# A two-helix minibinder against MIC19

The binder covered a long helical stretch of MIC19, a subunit of the mitochondrial MICOS complex, here from Sauria. This surface mixed leucines and aromatic rings with charged and polar side chains.

Target sequence: NEEELKKRIAEELALEQARRDAEAQKRLKQNQMYIQDEVSKVLERERTVSSEHLARAILRERAATEDEHTKSQLLAKQLEEKERELKKHETYYKEQLARLEERSSQFYKVTTEQYQKAVDAVESRF

Starting binder: MSAEEYRRRADELIREILFVQRRAVDGEIPPEVANAALQQLLHELHITIKRLSRAELKERIRRLGS

All structures and outcomes here came from prediction, not measurement, and real binding may differ. Mutations were made in the 66-residue binder; every residue numbered 75 or above belongs to the target.

## The middle of the interface

The first variant changed leucine 42 to glycine, isoleucine 49 to threonine and serine 53 to glutamine. Leu42 had rested on the target's Leu100 and Glu101, Ile49 on Tyr93 and Leu97, and Ser53 had grazed Glu90. The modelled complex seemed far more loosely bound, with no reliable pose. Stripping hydrophobic surface from the center was a likely cause.

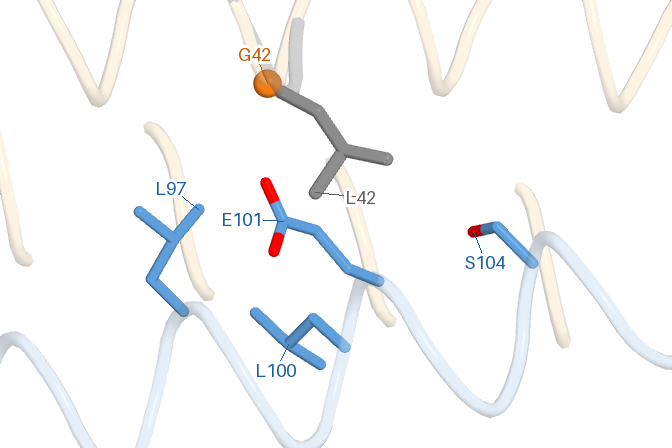
Leucine 42 to glycine on the earlier pose, with the old side chain gray, the new residue orange and target Leu97, Leu100, Glu101 and Ser104 blue. These views use one predicted model apiece and draw its polar contacts as dashes; the text follows the consensus of the predictions, so the two can differ.

Next came glutamine 21 to leucine, glutamine 40 to arginine and serine 53 to alanine. Gln21 had hydrogen-bonded to the target's Arg103, Ser104 and Leu100 backbone; Gln40 had no steady partner, and Ser53 lay near Glu90. For predicted binding, the set was highly detrimental. The pose became uncertain, perhaps because leucine cannot make glutamine's side-chain hydrogen bonds.

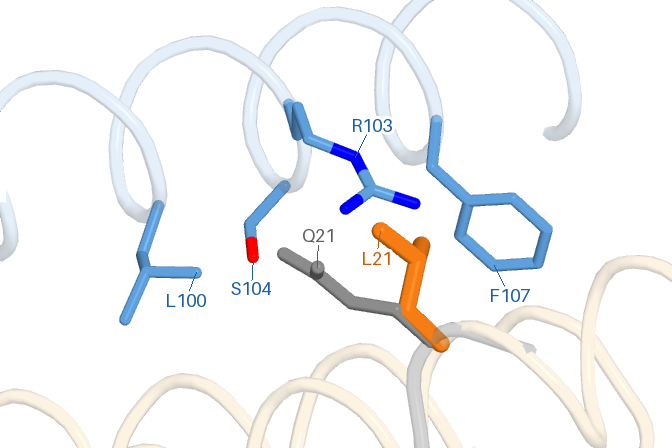
Glutamine 21 to leucine on the earlier pose, near target Leu100, Arg103 and Ser104.

## The helix 2 tail and its neighbors

Isoleucine 17 to leucine, isoleucine 49 to asparagine and arginine 60 to methionine altered residues touching Leu100, the Tyr93/Leu97 pair and Lys82, respectively. Against the starting design, predicted binding was much weaker, without a dependable pose. Polar asparagine probably suited the hydrophobic pair poorly.

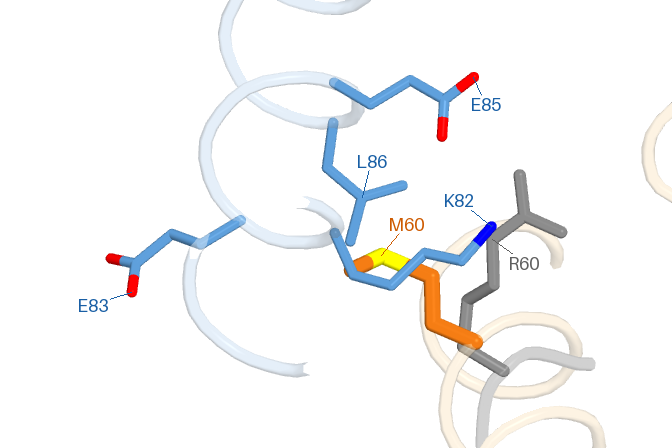
Arginine 60 to methionine on the earlier pose, near target Lys82, Glu83 and Leu86.

Another variant combined isoleucine 17 to threonine, arginine 60 to leucine and leucine 64 to phenylalanine, at contacts with Leu100, Lys82 and Leu79, respectively. The prediction came out better, making this the best design so far. Thr17 still touched Leu100, while Leu60 spanned Leu79, Lys82 and Leu86, and Phe64 reached Leu75, Gln78 and Leu79. Broader hydrophobic coverage and one less positive charge beside Lys82 may both have helped, though no mutation was tested alone.

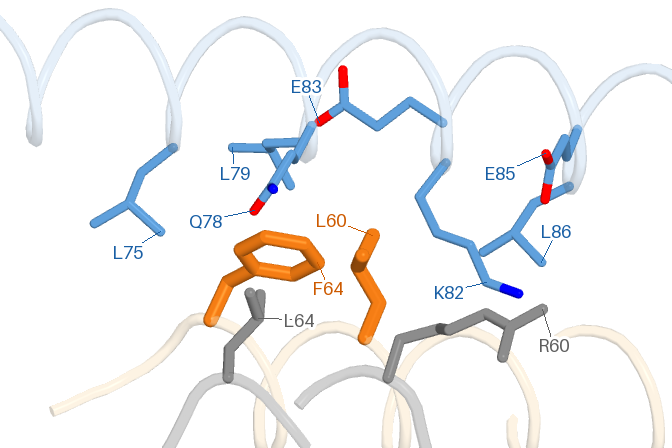
Arginine 60 to leucine and leucine 64 to phenylalanine, beside target Leu75, Gln78, Leu79, Lys82 and Leu86.

On that new background came alanine 24 to glycine, valine 25 to alanine and leucine 57 to arginine. Ala24 had sat against Phe107, which Val25 brushed, and Leu57 had skimmed Leu86. Afterwards, the binder was predicted to bind far more weakly and had no settled placement. These modest contacts explained little, although glycine may have destabilized helix 1.

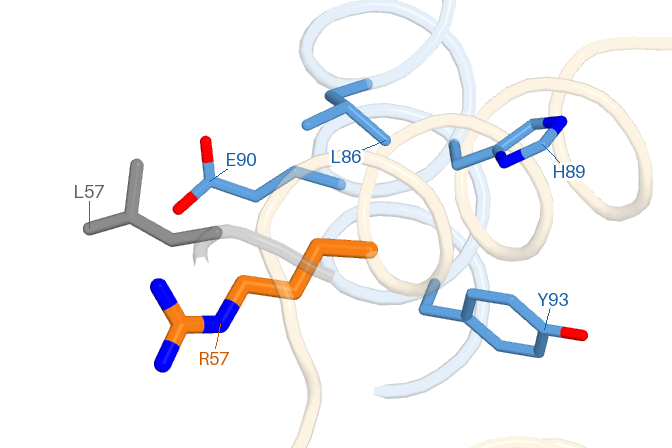
Leucine 57 to arginine on the earlier pose, near target Leu86, His89 and Glu90.

Glutamine 21 to arginine, leucine 38 to isoleucine and phenylalanine 64 to tyrosine followed. Gln21 had bonded to Ser104 and the Leu100 backbone, Leu38 had touched Ser104, and Phe64 had covered the Leu79 area. Binding was expected to fall sharply relative to the best design so far. No trustworthy pose emerged; Arg21 may have fitted badly beside the target's positively charged Arg103.

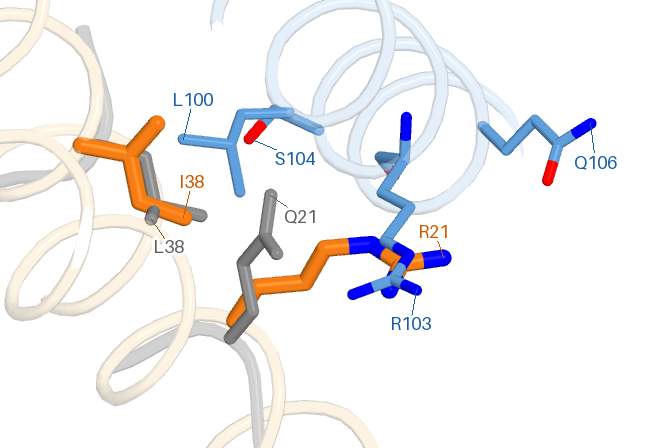
Glutamine 21 to arginine and leucine 38 to isoleucine on the earlier pose, near target Leu100, Arg103 and Ser104.

## Around Tyr93 and Leu97

Leucine 18 to glutamine, histidine 46 to arginine and isoleucine 49 to leucine replaced residues lying against Leu100, Leu97 and the Tyr93/Leu97 pair, respectively. The modelled complex seemed more tightly bound, and this became the best design so far, the basis for subsequent variants. Each position kept its partners, and Arg46 added a salt bridge to Glu101. That charge pair plausibly contributed, even as binder Asp11 lost its packing against Tyr93 and Glu56 its hydrogen bond to His89.

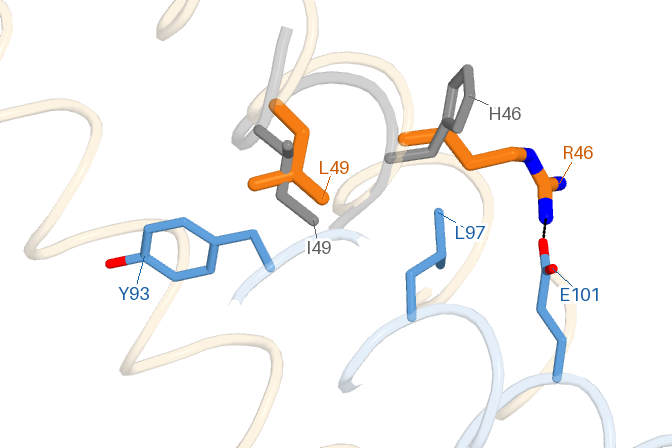
Isoleucine 49 to leucine and histidine 46 to arginine, facing target Tyr93, Leu97 and Glu101.

The next variant carried alanine 10 to glutamine, isoleucine 14 to methionine and leucine 45 to lysine. Ala10 had touched Tyr93, Ile14 had spanned Tyr93, Gln96 and Leu100, and Leu45 had met Leu97. The combination was strongly detrimental to predicted binding. Gln10 still touched Tyr93, but Met14 did not, and Lys45 left Leu97 for Leu100 and a hydrogen bond to Gln96. The pose shifted, taking binder Pro31 to Thr112 and Tyr115 and breaking Gln21's hydrogen bonds. A charge in the hydrophobic center may have displaced the binder.

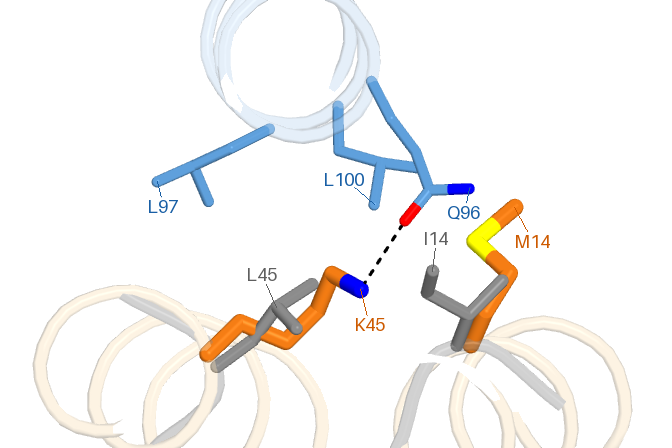
Isoleucine 14 to methionine and leucine 45 to lysine in the new pose, near target Gln96, Leu97 and Leu100.

Arginine 7 to isoleucine, leucine 49 to tyrosine and glutamate 56 to methionine came together. Arg7 had grazed His89 and Tyr93, Leu49 had covered Tyr93 and Leu97, and Glu56 had touched Leu86. Compared with the best design so far, computed binding was much weaker and the pose unresolved. Tyrosine may have been too bulky at 49.

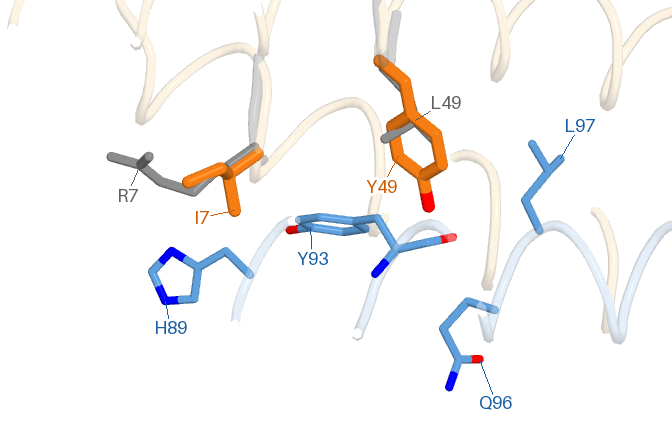
Leucine 49 to tyrosine and arginine 7 to isoleucine on the earlier pose, near target His89, Tyr93 and Leu97.

## From Tyr93 to Thr111

Aspartate 11 to valine, proline 31 to histidine and leucine 42 to phenylalanine affected a hydrogen bond to Tyr93, a contact with Thr111 and contacts with Leu100 and Glu101, respectively. The prediction was far worse, with no credible docking. Valine could not keep the hydrogen bond, and phenylalanine may have crowded the center.

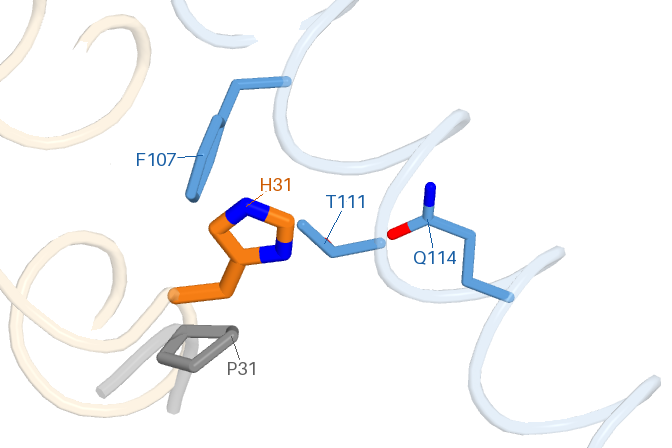
Proline 31 to histidine on the earlier pose, near target Phe107, Thr111 and Gln114.

Aspartate 11 to valine was then paired with alanine 34 to valine and leucine 45 to isoleucine. Asp11 had bonded to Tyr93, Ala34 had touched Phe107, and Leu45 had met Leu97. This binder was predicted to bind much more weakly, again without a firm pose. Besides the missing hydrogen bond, three new beta-branched residues may have strained the helices.

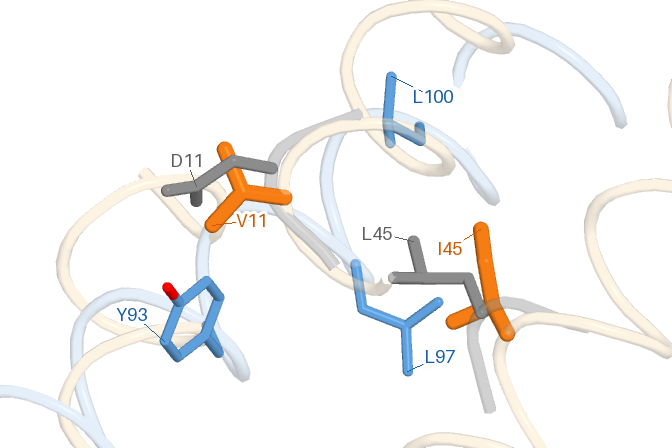
Leucine 45 to isoleucine and aspartate 11 to valine on the earlier pose, near target Tyr93, Leu97 and Leu100.

Alanine 10 to valine, proline 31 to valine and leucine 38 to phenylalanine changed the residues against Tyr93, Thr111 and Ser104, respectively. Binding was expected to decrease. Those contacts survived, and Val31 and Phe38 also reached Phe107, but binder Asn35 lost its hydrogen bond to Thr111. The added bulk may have disturbed that polar fit.

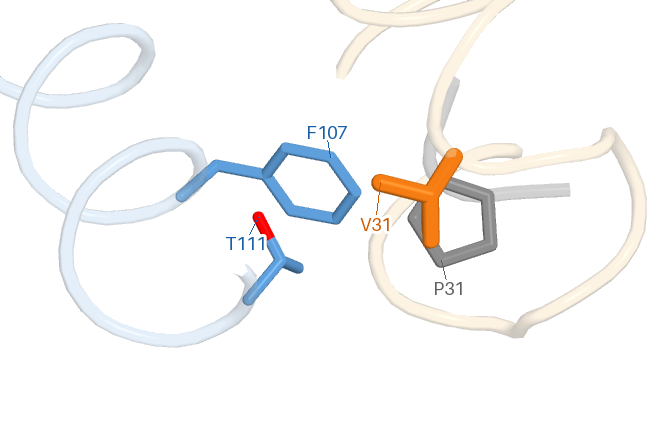
Proline 31 to valine, beside target Phe107 and Thr111.

## The central face of both helices

Leucine 38 to phenylalanine, leucine 49 to glutamate and arginine 63 to histidine replaced residues touching Ser104, the Tyr93/Leu97 pair and, lightly, Gln78. The modelled complex seemed far looser and had no clear arrangement. Since Phe38 had allowed a pose before, suspicion fell mainly on burying a charge at 49.

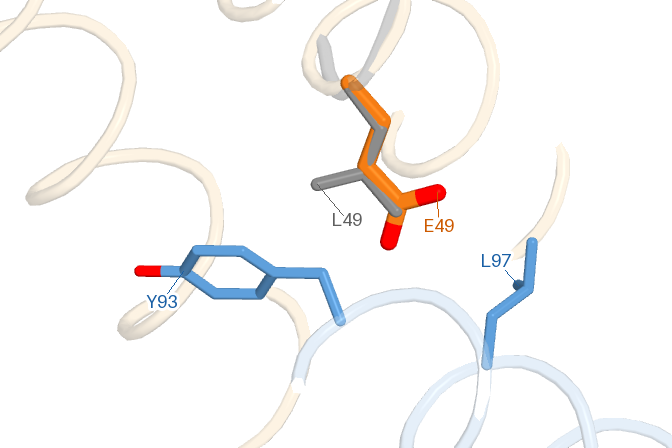
Leucine 49 to glutamate on the earlier pose, facing target Tyr93 and Leu97.

Arginine 7 to valine, threonine 17 to arginine and leucine 49 to alanine came next. Arg7 had brushed His89 and Tyr93, Thr17 had touched Leu100, and Leu49 had covered Tyr93 and Leu97. For predicted binding, these were very detrimental, leaving the pose in doubt. Alanine probably left a gap, and Arg17 may have repelled the target's Arg103.

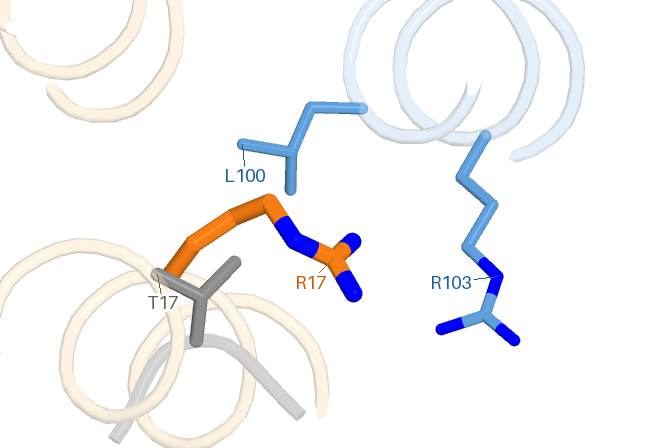
Threonine 17 to arginine, near target Leu100 and Arg103.

Another variant made aspartate 11 to arginine, isoleucine 14 to valine and arginine 46 to isoleucine. Asp11 had bonded to Tyr93, Ile14 had spanned Tyr93, Gln96 and Leu100, and Arg46 had touched Leu97 while pairing with Glu101. Against the best design so far, computed binding was far weaker, with no convincing pose. Losing the salt bridge and shortening residue 14 were both plausible causes.

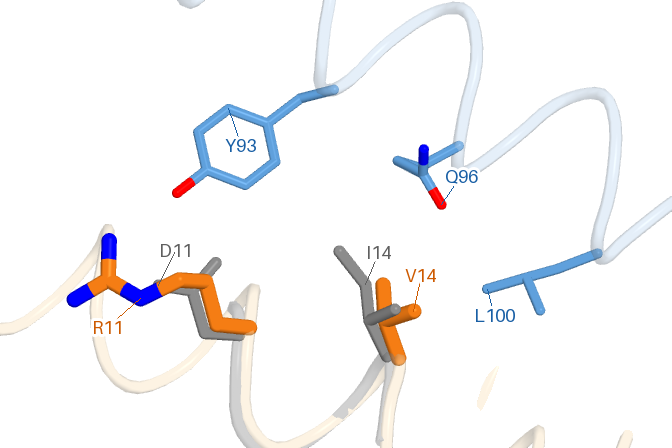
Isoleucine 14 to valine and aspartate 11 to arginine on the earlier pose, near target Tyr93, Gln96 and Leu100.

Isoleucine 14 to threonine, alanine 24 to glycine and leucine 42 to aspartate altered the residues flanking target Leu100 and one against Phe107. The prediction was much worse, and the binder could not be placed reliably. Threonine and aspartate likely covered Leu100 poorly, and Asp42 would have brought a like charge toward Glu101.

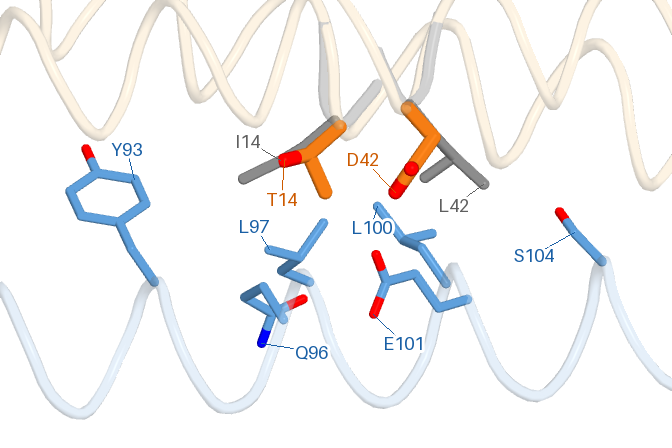
Leucine 42 to aspartate and isoleucine 14 to threonine on the earlier pose, near target Tyr93, Leu97, Leu100 and Glu101.

## Phe107 and the Leu86 region

Proline 31 to leucine, leucine 49 to isoleucine and glutamate 56 to aspartate changed contacts with Thr111, the Tyr93/Leu97 pair and Leu86, respectively. The resulting binder was predicted to bind more weakly. Ile49 and Asp56 kept their partners, but Leu31 only grazed Thr111 and its neighbors. Phe107 lost binder Ala34 and gained Gln21 and Val25, while Arg7 settled against Tyr93. The contacts offered no clear explanation.

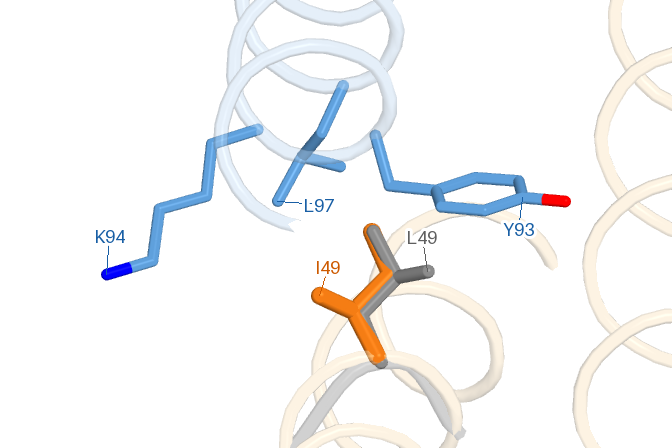
Leucine 49 to isoleucine in the new pose, near target Tyr93, Lys94 and Leu97.

Glutamine 21 to leucine was combined with alanine 24 to glutamine and leucine 60 to phenylalanine. Gln21 had bonded to Ser104 and the Leu100 backbone, Ala24 had touched Phe107, and Leu60 had spanned Leu79, Lys82 and Leu86. Binding was expected to drop steeply. Gln24 and Phe60 kept their partners, whereas Leu21 retained only a contact with Arg103, pointing to the lost hydrogen bonds as a likely cause.

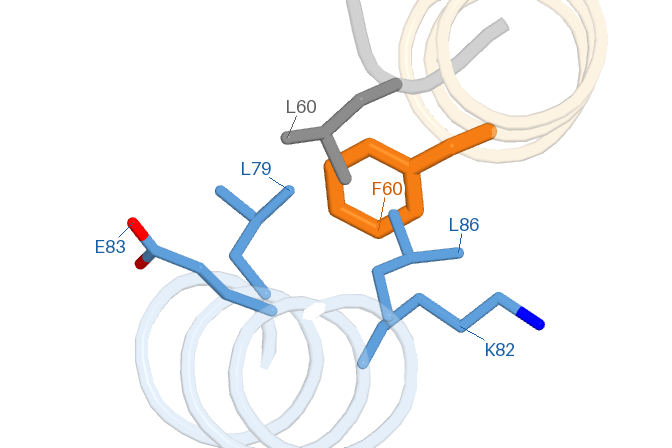
Leucine 60 to phenylalanine, beside target Leu79, Lys82 and Leu86.

## The resulting design

The best design overall carried Thr17, Gln18, Arg46, Leu49, Leu60 and Phe64. Its predicted binding was far better than the starting design's, and its interface was modelled with confidence.

Final binder: MSAEEYRRRADELIRETQFVQRRAVDGEIPPEVANAALQQLLHELRITLKRLSRAELKELIRRFGS

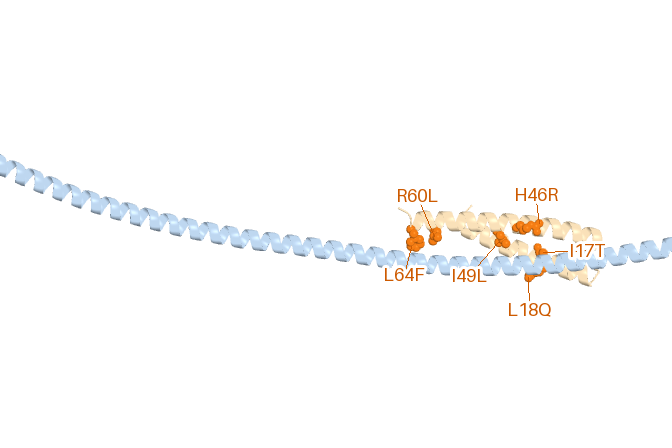
The whole final complex, with the target pale blue, the binder pale orange and side chains that differ from the start as orange spheres.

## What the target wants

Because mutations always came in threes, single-position preferences remained inferences. The predictions favored medium-sized aliphatic side chains, binder Ile14, Leu42, Leu45 and Leu49, over the target's Tyr93, Leu97 and Leu100. Leu60 and Phe64 extended hydrophobic coverage around target Leu79, while compact Ala24, Pro31 and Ala34 suited the region of Phe107 and Thr111.

They also favored specific polar pairs: binder Asp11 with Tyr93, Gln21 with Ser104 and the Leu100 backbone, Asn35 with Thr111, and Arg46 with Glu101. Positions 17 and 18 tolerated neutral polar residues. The changes to avoid, by these predictions, were charged, polar, smaller or aromatic replacements in the aliphatic center, glycine within the helices, and any replacement of Gln21 or Asp11.